Designing a small protein binder for prefoldin subunit beta

The site on prefoldin subunit beta posed a problem of mixed chemistry. A beta strand, which offers backbone hydrogen bonds, lay beside a helix whose surface combined small residues with charged and polar ones. A binder had to satisfy the polar groups while fitting side chains against that uneven surface. All structures and effects on binding described here came from computation, and none was measured.

Target sequence: MRSCRDHGVLEGPPLPKAMSELERLQVVVGEVQTARQQVATVRNQVAELEGTIAAVEGQPEGLALHRHLGGVLIEVGDREGLISDLKTSHARLQEHLKRLTEHEARLIEAYETMRKDIEGSA

Starting binder, 66 residues: GSGFSIRAVARDGKILFLIETSFGIIAFQMPSRRQARRWIDSIKYPEIRRELRRAFREYERRYRRQ

This is the structural model for those sequences.
Amino acid sequence: MRSCRDHGVLEGPPLPKAMSELERLQVVVGEVQTARQQVATVRNQVAELEGTIAAVEGQPEGLALHRHLGGVLIEVGDREGLISDLKTSHARLQEHLKRLTEHEARLIEAYETMRKDIEGSA
Amino acid sequence: GSGFSIRAVARDGKILFLIETSFGIIAFQMPSRRQARRWIDSIKYPEIRRELRRAFREYERRYRRQ
């Protein structure tokens, strides 16, 4: 007489697809949150550069302007060079911000698609 | 103000505005309160103009003419 009383404990359902999908959804949620933080950080850096450029451009000629280097204030001898460097950094950061924002948008779309798939299979 | 910090202090009979950013500190020296006010009012970027005005008001409160 064979044991036909396998209780199904060892033959329990395979790991639910919904559990694996929920774990993947949680990973994507983390990626979205990271992308949002990166966007916010770079957006703040862009704003800092824009405000700083405006302050330097608005300063009357002949007045002292200093940079803090190694714990010491050093007079800026080339004001136009400083403005040029700030504008170059600004353009680079704006391009970086564009790429981060596009990445965030793609992650949000991936999240929405995964969530709909999980809800549709529940 | 998360990472955009401005202070104003007295130095050698002038006003030193320190703008701290994630890219470092830039210091602007103004020879008088009148010139500081004109400079701040001329800045068209609202956020930094607002923070400069705040720092200038704190400076004026701390260093009242006596």

In the starting model, the binder's third strand paired with the target strand, binder I25, A27 and Q29 making backbone hydrogen bonds to target H68, H66 and A64. Binder F28, W39, I43, Y45 and I48 lay along the target helix, and binder F4, T21 and S22 gathered around target E48. All mutations were in the binder, and each variant was compared with the template, the best design up to that point.

Q29E strengthened predicted binding and became the template. Glutamate kept the strand pairing with target A64, added a backbone hydrogen bond to target Q59, and packed against target A64 and H66. The nearly identical shape with an added negative charge may have suited this polar end of the strand, although no salt bridge appeared.

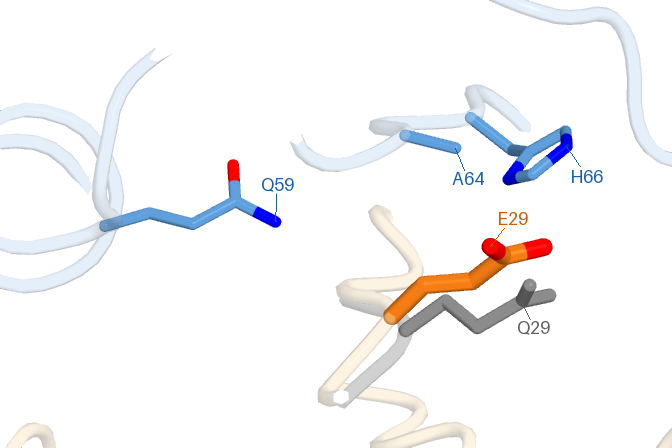
Q29E beside target Q59, A64 and H66, with the old side chain in gray, the new one in orange and target residues in blue. Dashes in these pictures mark polar contacts in a single prediction; the text counts only contacts that most of the models share.

With E29M, predicted binding was weaker. Methionine lost both of glutamate's hydrogen bonds and only grazed target L63 and A64, while binder I26 and A27 shifted to other packing partners. A flexible, nonpolar side chain apparently held this end of the strand less well.

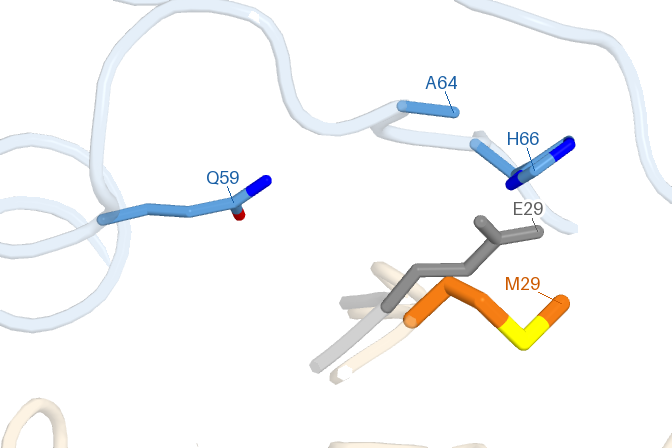
E29M with target Q59, A64 and H66.

E29H also weakened predicted binding. Histidine preserved the pairing with target A64 and the packing on A64 and H66, but the bond to target Q59 disappeared, as did the contact of binder I26 with target L65. Covering the same residues as glutamate was evidently not enough.

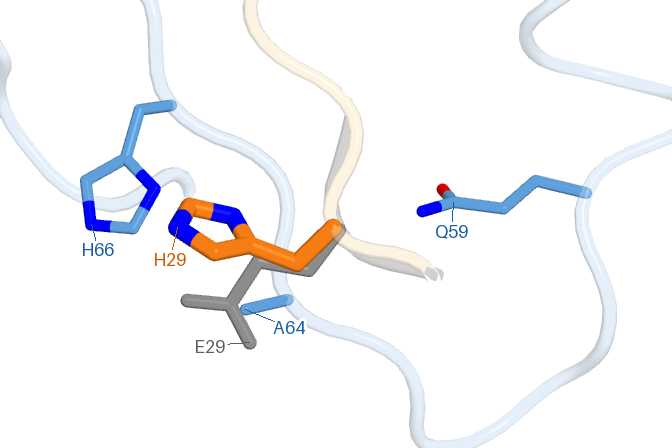
E29H near target Q59, A64 and H66.

A27P made predicted binding much weaker, and the complex could not be placed reliably. Alanine had paired with target H66 and touched target L73 from the middle of the strand. Proline has no amide hydrogen to donate and restricts the backbone, so it probably broke the pairing between the chains.

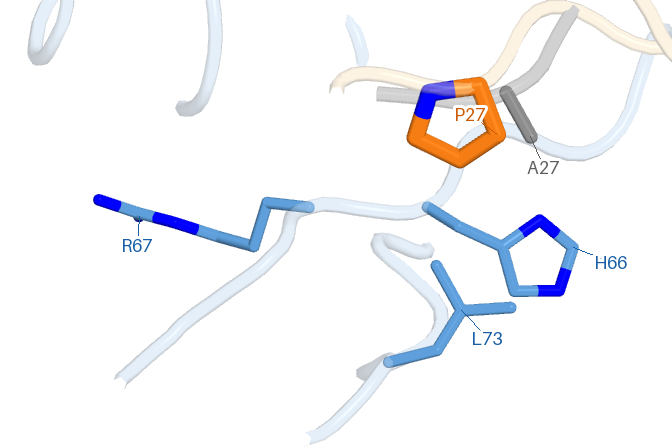
A27P with target H66, R67 and L73.

F23A left predicted binding about the same. The phenylalanine, in the loop before the third strand, had rested against target Q45, L49 and L93, whereas alanine made no lasting contact. The ring seemed to contribute less than its contacts suggested, and the template kept F23.

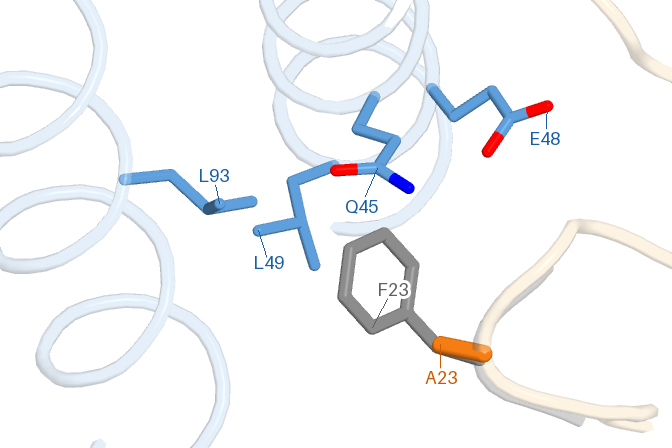
F23A alongside target Q45, E48, L49 and L93.

S2P gave stronger predicted binding and was carried forward. Neither serine nor proline held a steady target contact in this comparison, so the contacts did not explain the gain. Proline may have limited the motion of the binder's N-terminal loop.

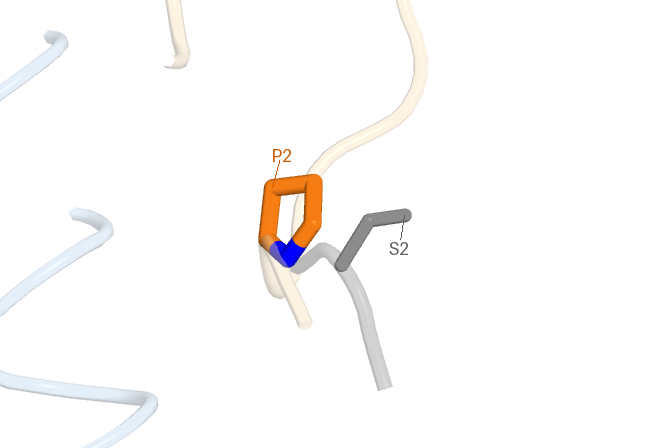
S2P, with no target residue near enough to be drawn.

Predicted binding was far weaker with F23W. Phenylalanine had touched target Q45, E48, L49 and L93 in this template, and tryptophan retained only L49, although binder Y45 picked up target A54. Since alanine had been tolerated, the likely cause was an oversized ring that fitted poorly, more than the missing contacts.

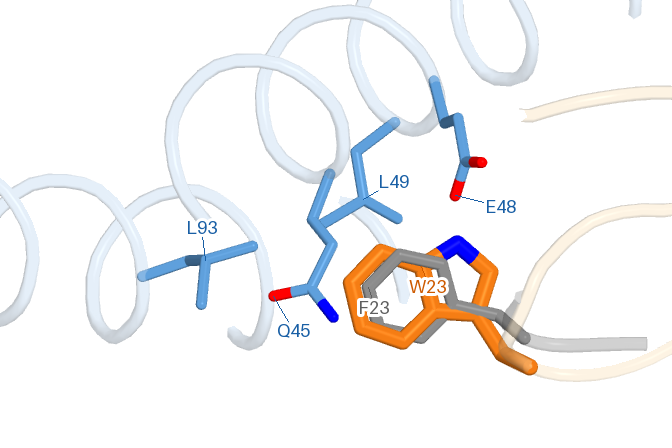
F23W with target Q45, E48, L49 and L93.

Together, I19W and A27V weakened predicted binding greatly. In the second strand, I19 had scarcely reached target A55, while tryptophan lay against target G51, T52 and A55 and hydrogen bonded to T52. Valine kept alanine's pairing with target H66 and its contact with target L73. The added bulk may have crowded the interface, but neither mutation could be blamed individually.

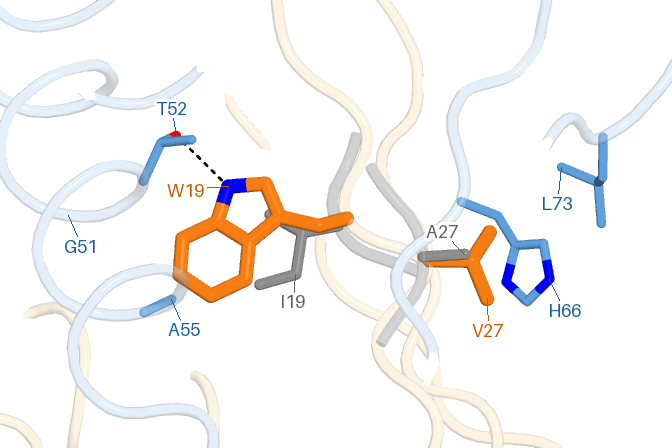
I19W and A27V with target G51, T52, A55, H66 and L73.

E29S led to weaker predicted binding. Serine still paired with and touched target A64, but the contacts with target Q59 and H66 were gone, and binder F23 left target E48. A short, neutral polar group did not seem able to replace glutamate.

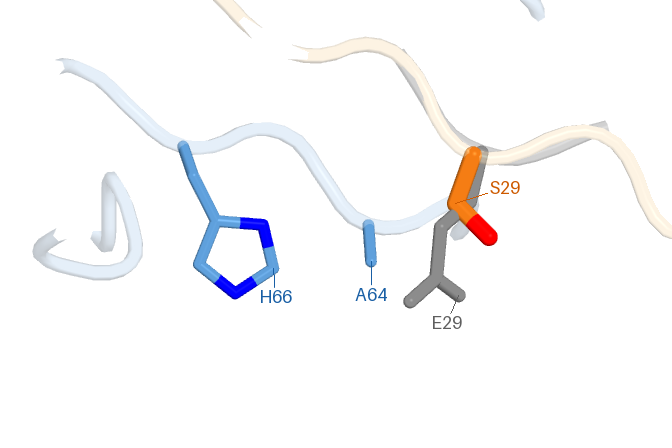
E29S next to target A64 and H66.

For F23N, predicted binding was also weaker. Asparagine only brushed target Q45, E48 and L49 and lost the ring's contact with target L93. Unlike alanine, it brought a polar amide to a partly hydrophobic patch, where it may have shed water without finding a hydrogen-bond partner.

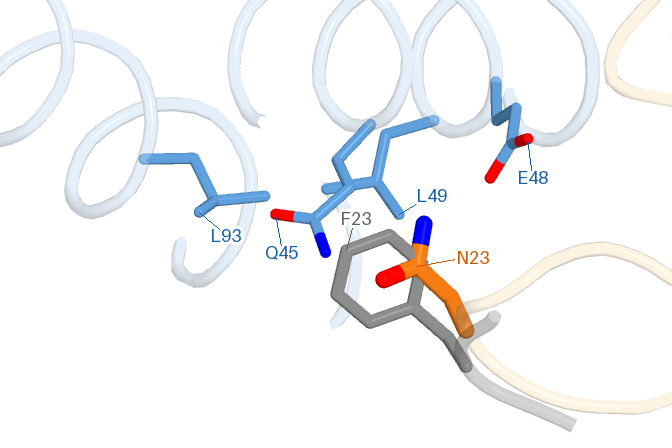
F23N near target Q45, E48, L49 and L93.

The variant combining I26W and E29K had much weaker predicted binding. Isoleucine had touched only target L65, and tryptophan extended to target T52, R67 and L82 as well. Lysine reversed the charge at position 29 and lost the bonds to target Q59 and A64, keeping only H66. Binder L16 and L18 gained contacts while binder A27 left target L73, suggesting a shifted sheet. Either mutation could have been responsible.

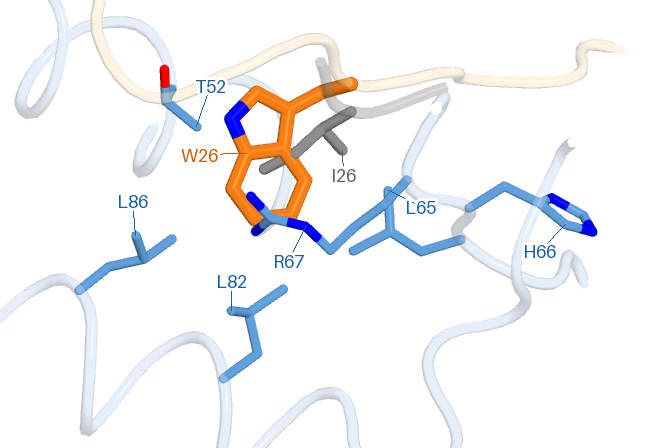
I26W among target T52, L65, H66, R67, L82 and L86.

E29I alone made predicted binding far weaker. Isoleucine touched target H66 but made neither backbone bond. Binder R11 and L16 met target L73 in place of binder A27, and binder L18 reached target H68. These new contacts probably reflected a displaced binder and did not make up for the lost pairing.

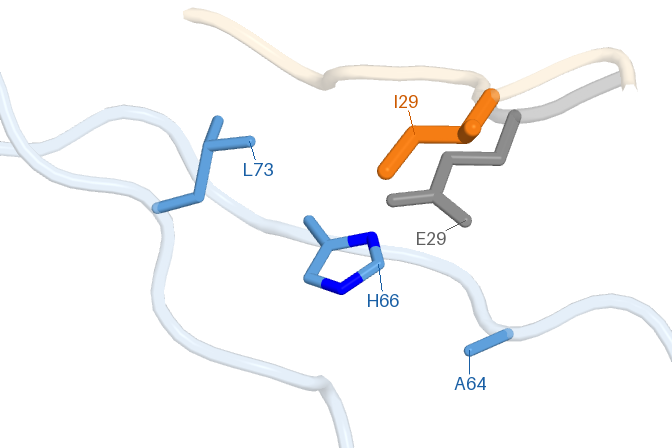
E29I with target A64, H66 and L73.

G24Q with F28L produced stronger predicted binding, and both entered the template. Glycine had made no steady contact at the start of the third strand, whereas glutamine hydrogen bonded to target R67. Leucine kept phenylalanine's packing on target A55 and Q59 but gave up V56 and L65. Binder K14 and E29 now touched target L63, and E29 traded its contact with target H66 for another hydrogen bond to the backbone of target A64. Binder F23 and I26 lost target E48 and L65, respectively. The new polar bond, a closer fit around the smaller leucine, or both could have explained the gain.

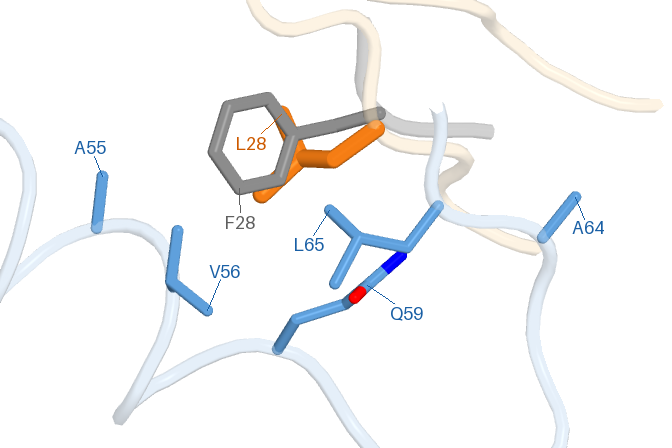
F28L with target A55, V56, Q59, A64 and L65.

Repeated on this template, E29I again gave much weaker predicted binding. This time isoleucine retained the backbone bonds to target Q59 and A64, losing the contact with target L63 and the additional bond to A64. Glutamate's advantage therefore seemed to extend beyond strand pairing to its own polar side chain.

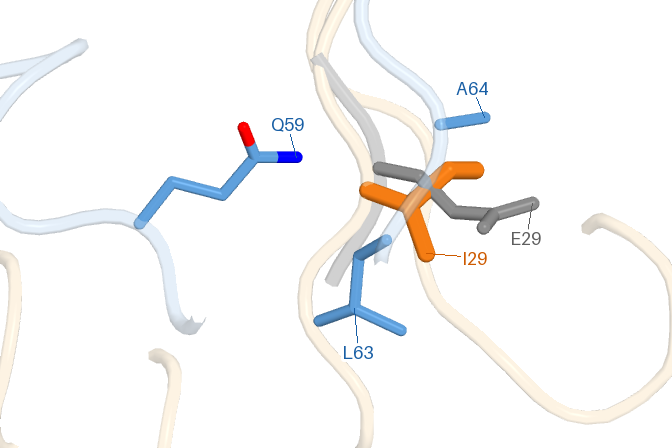
E29I beside target Q59, L63 and A64.

Predicted binding weakened when I43V and I48L were combined. The shorter valine, in the loop after the binder's first helix, lost touch with target A55, while leucine in the second helix still covered target G51. Binder Y45 left target A54, and binder E29 left target L63. The fit against these small helix residues may have loosened, though the two effects were not separated.

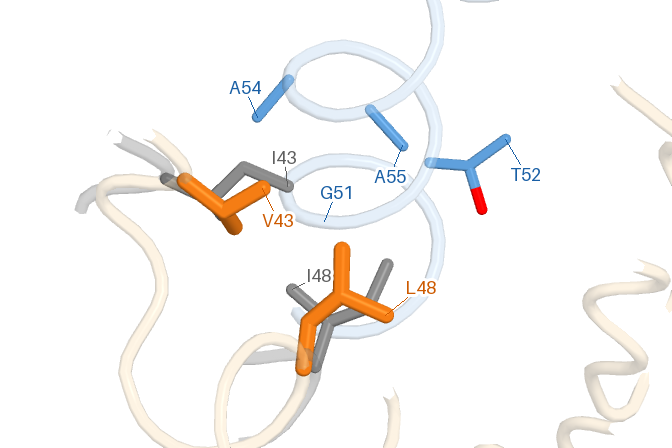
I43V and I48L with target G51, T52, A54 and A55.

F4Y made no clear difference to predicted binding and was not kept. Tyrosine in the N-terminal loop preserved the packing on target E48 and added hydrogen bonds to the backbone of target A47 and E48. Those bonds may have done little more than replace bonds to water.

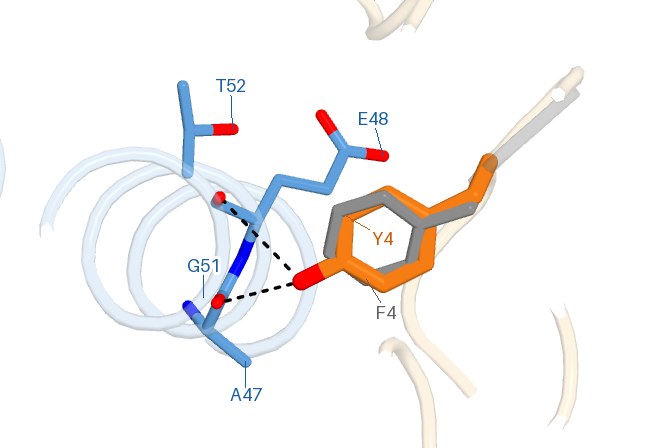
F4Y near target A47, E48, G51 and T52.

M30Q weakened predicted binding. At the end of the third strand, methionine had packed against target Q59 and P60, whereas glutamine barely reached them or target L63. Binder K14 and E29 lost target L63, and E29 lost its additional bond to target A64, despite new packing by binder F4, L28 and W39. A nonpolar side chain probably suited this target loop better.

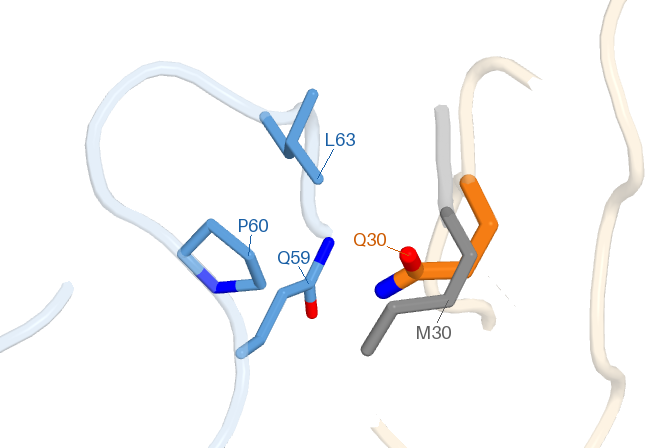
M30Q with target Q59, P60 and L63.

With L28Q, predicted binding was far weaker and no dependable arrangement of the complex emerged. Leucine had packed on target A55 and Q59, as phenylalanine had before it. An amide in this hydrophobic space between the target's helix and strand was probably costly to bury.

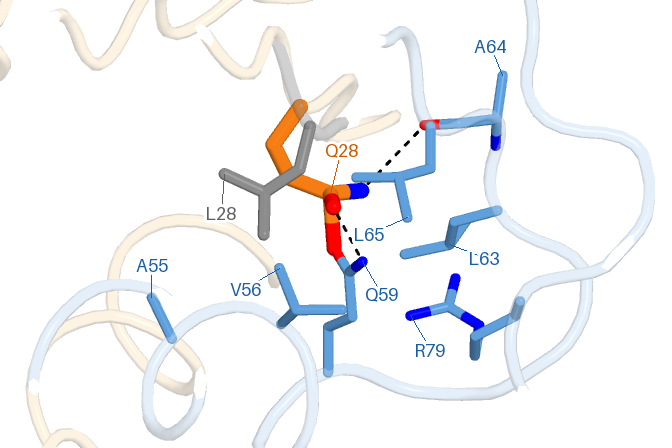
L28Q among target A55, V56, Q59, L63, A64, L65 and R79.

F23L with I43V left predicted binding essentially unchanged, so the template stayed. Leucine kept target Q45 and L49 but not L93, and valine only skimmed target A54 and A55. Binder F4, I26 and L28 gained packing, while binder E29 and Y45 lost some. This hinted that I48L had caused the earlier paired loss, although F23L could have masked a cost of I43V.

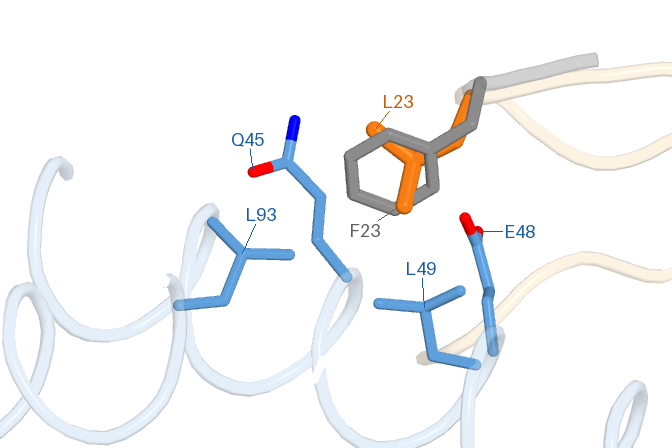
F23L with target Q45, E48, L49 and L93.

The best design carried S2P, G24Q, F28L and Q29E. Its predicted binding was much stronger than that of the starting binder, and its interface was modelled with confidence. In that model, binder P2 rested on target A47, and binder G1 and G3 made backbone hydrogen bonds to target N44 and E48.

Final sequence: GPGFSIRAVARDGKILFLIETSFQIIALEMPSRRQARRWIDSIKYPEIRRELRRAFREYERRYRRQ

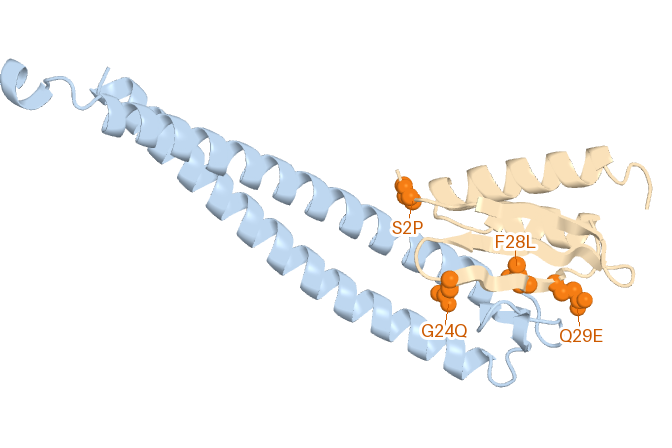
The whole final complex, with the target in pale blue, the binder in pale orange and side chains that differ from the start as orange spheres.

Overall, the predictions favored an unbroken binder strand pairing positions 25, 27 and 29 with target H68, H66 and A64. They preferred glutamate at binder position 29 to every alternative tried, and hydrophobic side chains at 28 and 30 against target A55, Q59 and P60. Leucine at 28 was favored together with glutamine at 24, which reached target R67, and proline was favored at 2. Binder W39, I43, Y45 and I48 covered the target helix, while F4, T21 and S22 surrounded target E48. Binder position 23 accepted nonpolar residues no larger than phenylalanine. The changes to avoid, by these predictions, were proline at 27, glutamine at 28 or 30, and tryptophan or asparagine at 23. Tryptophan at 19 or 26, valine at 27 and leucine at 48 remained suspect, having appeared only in pairs with weaker predicted binding.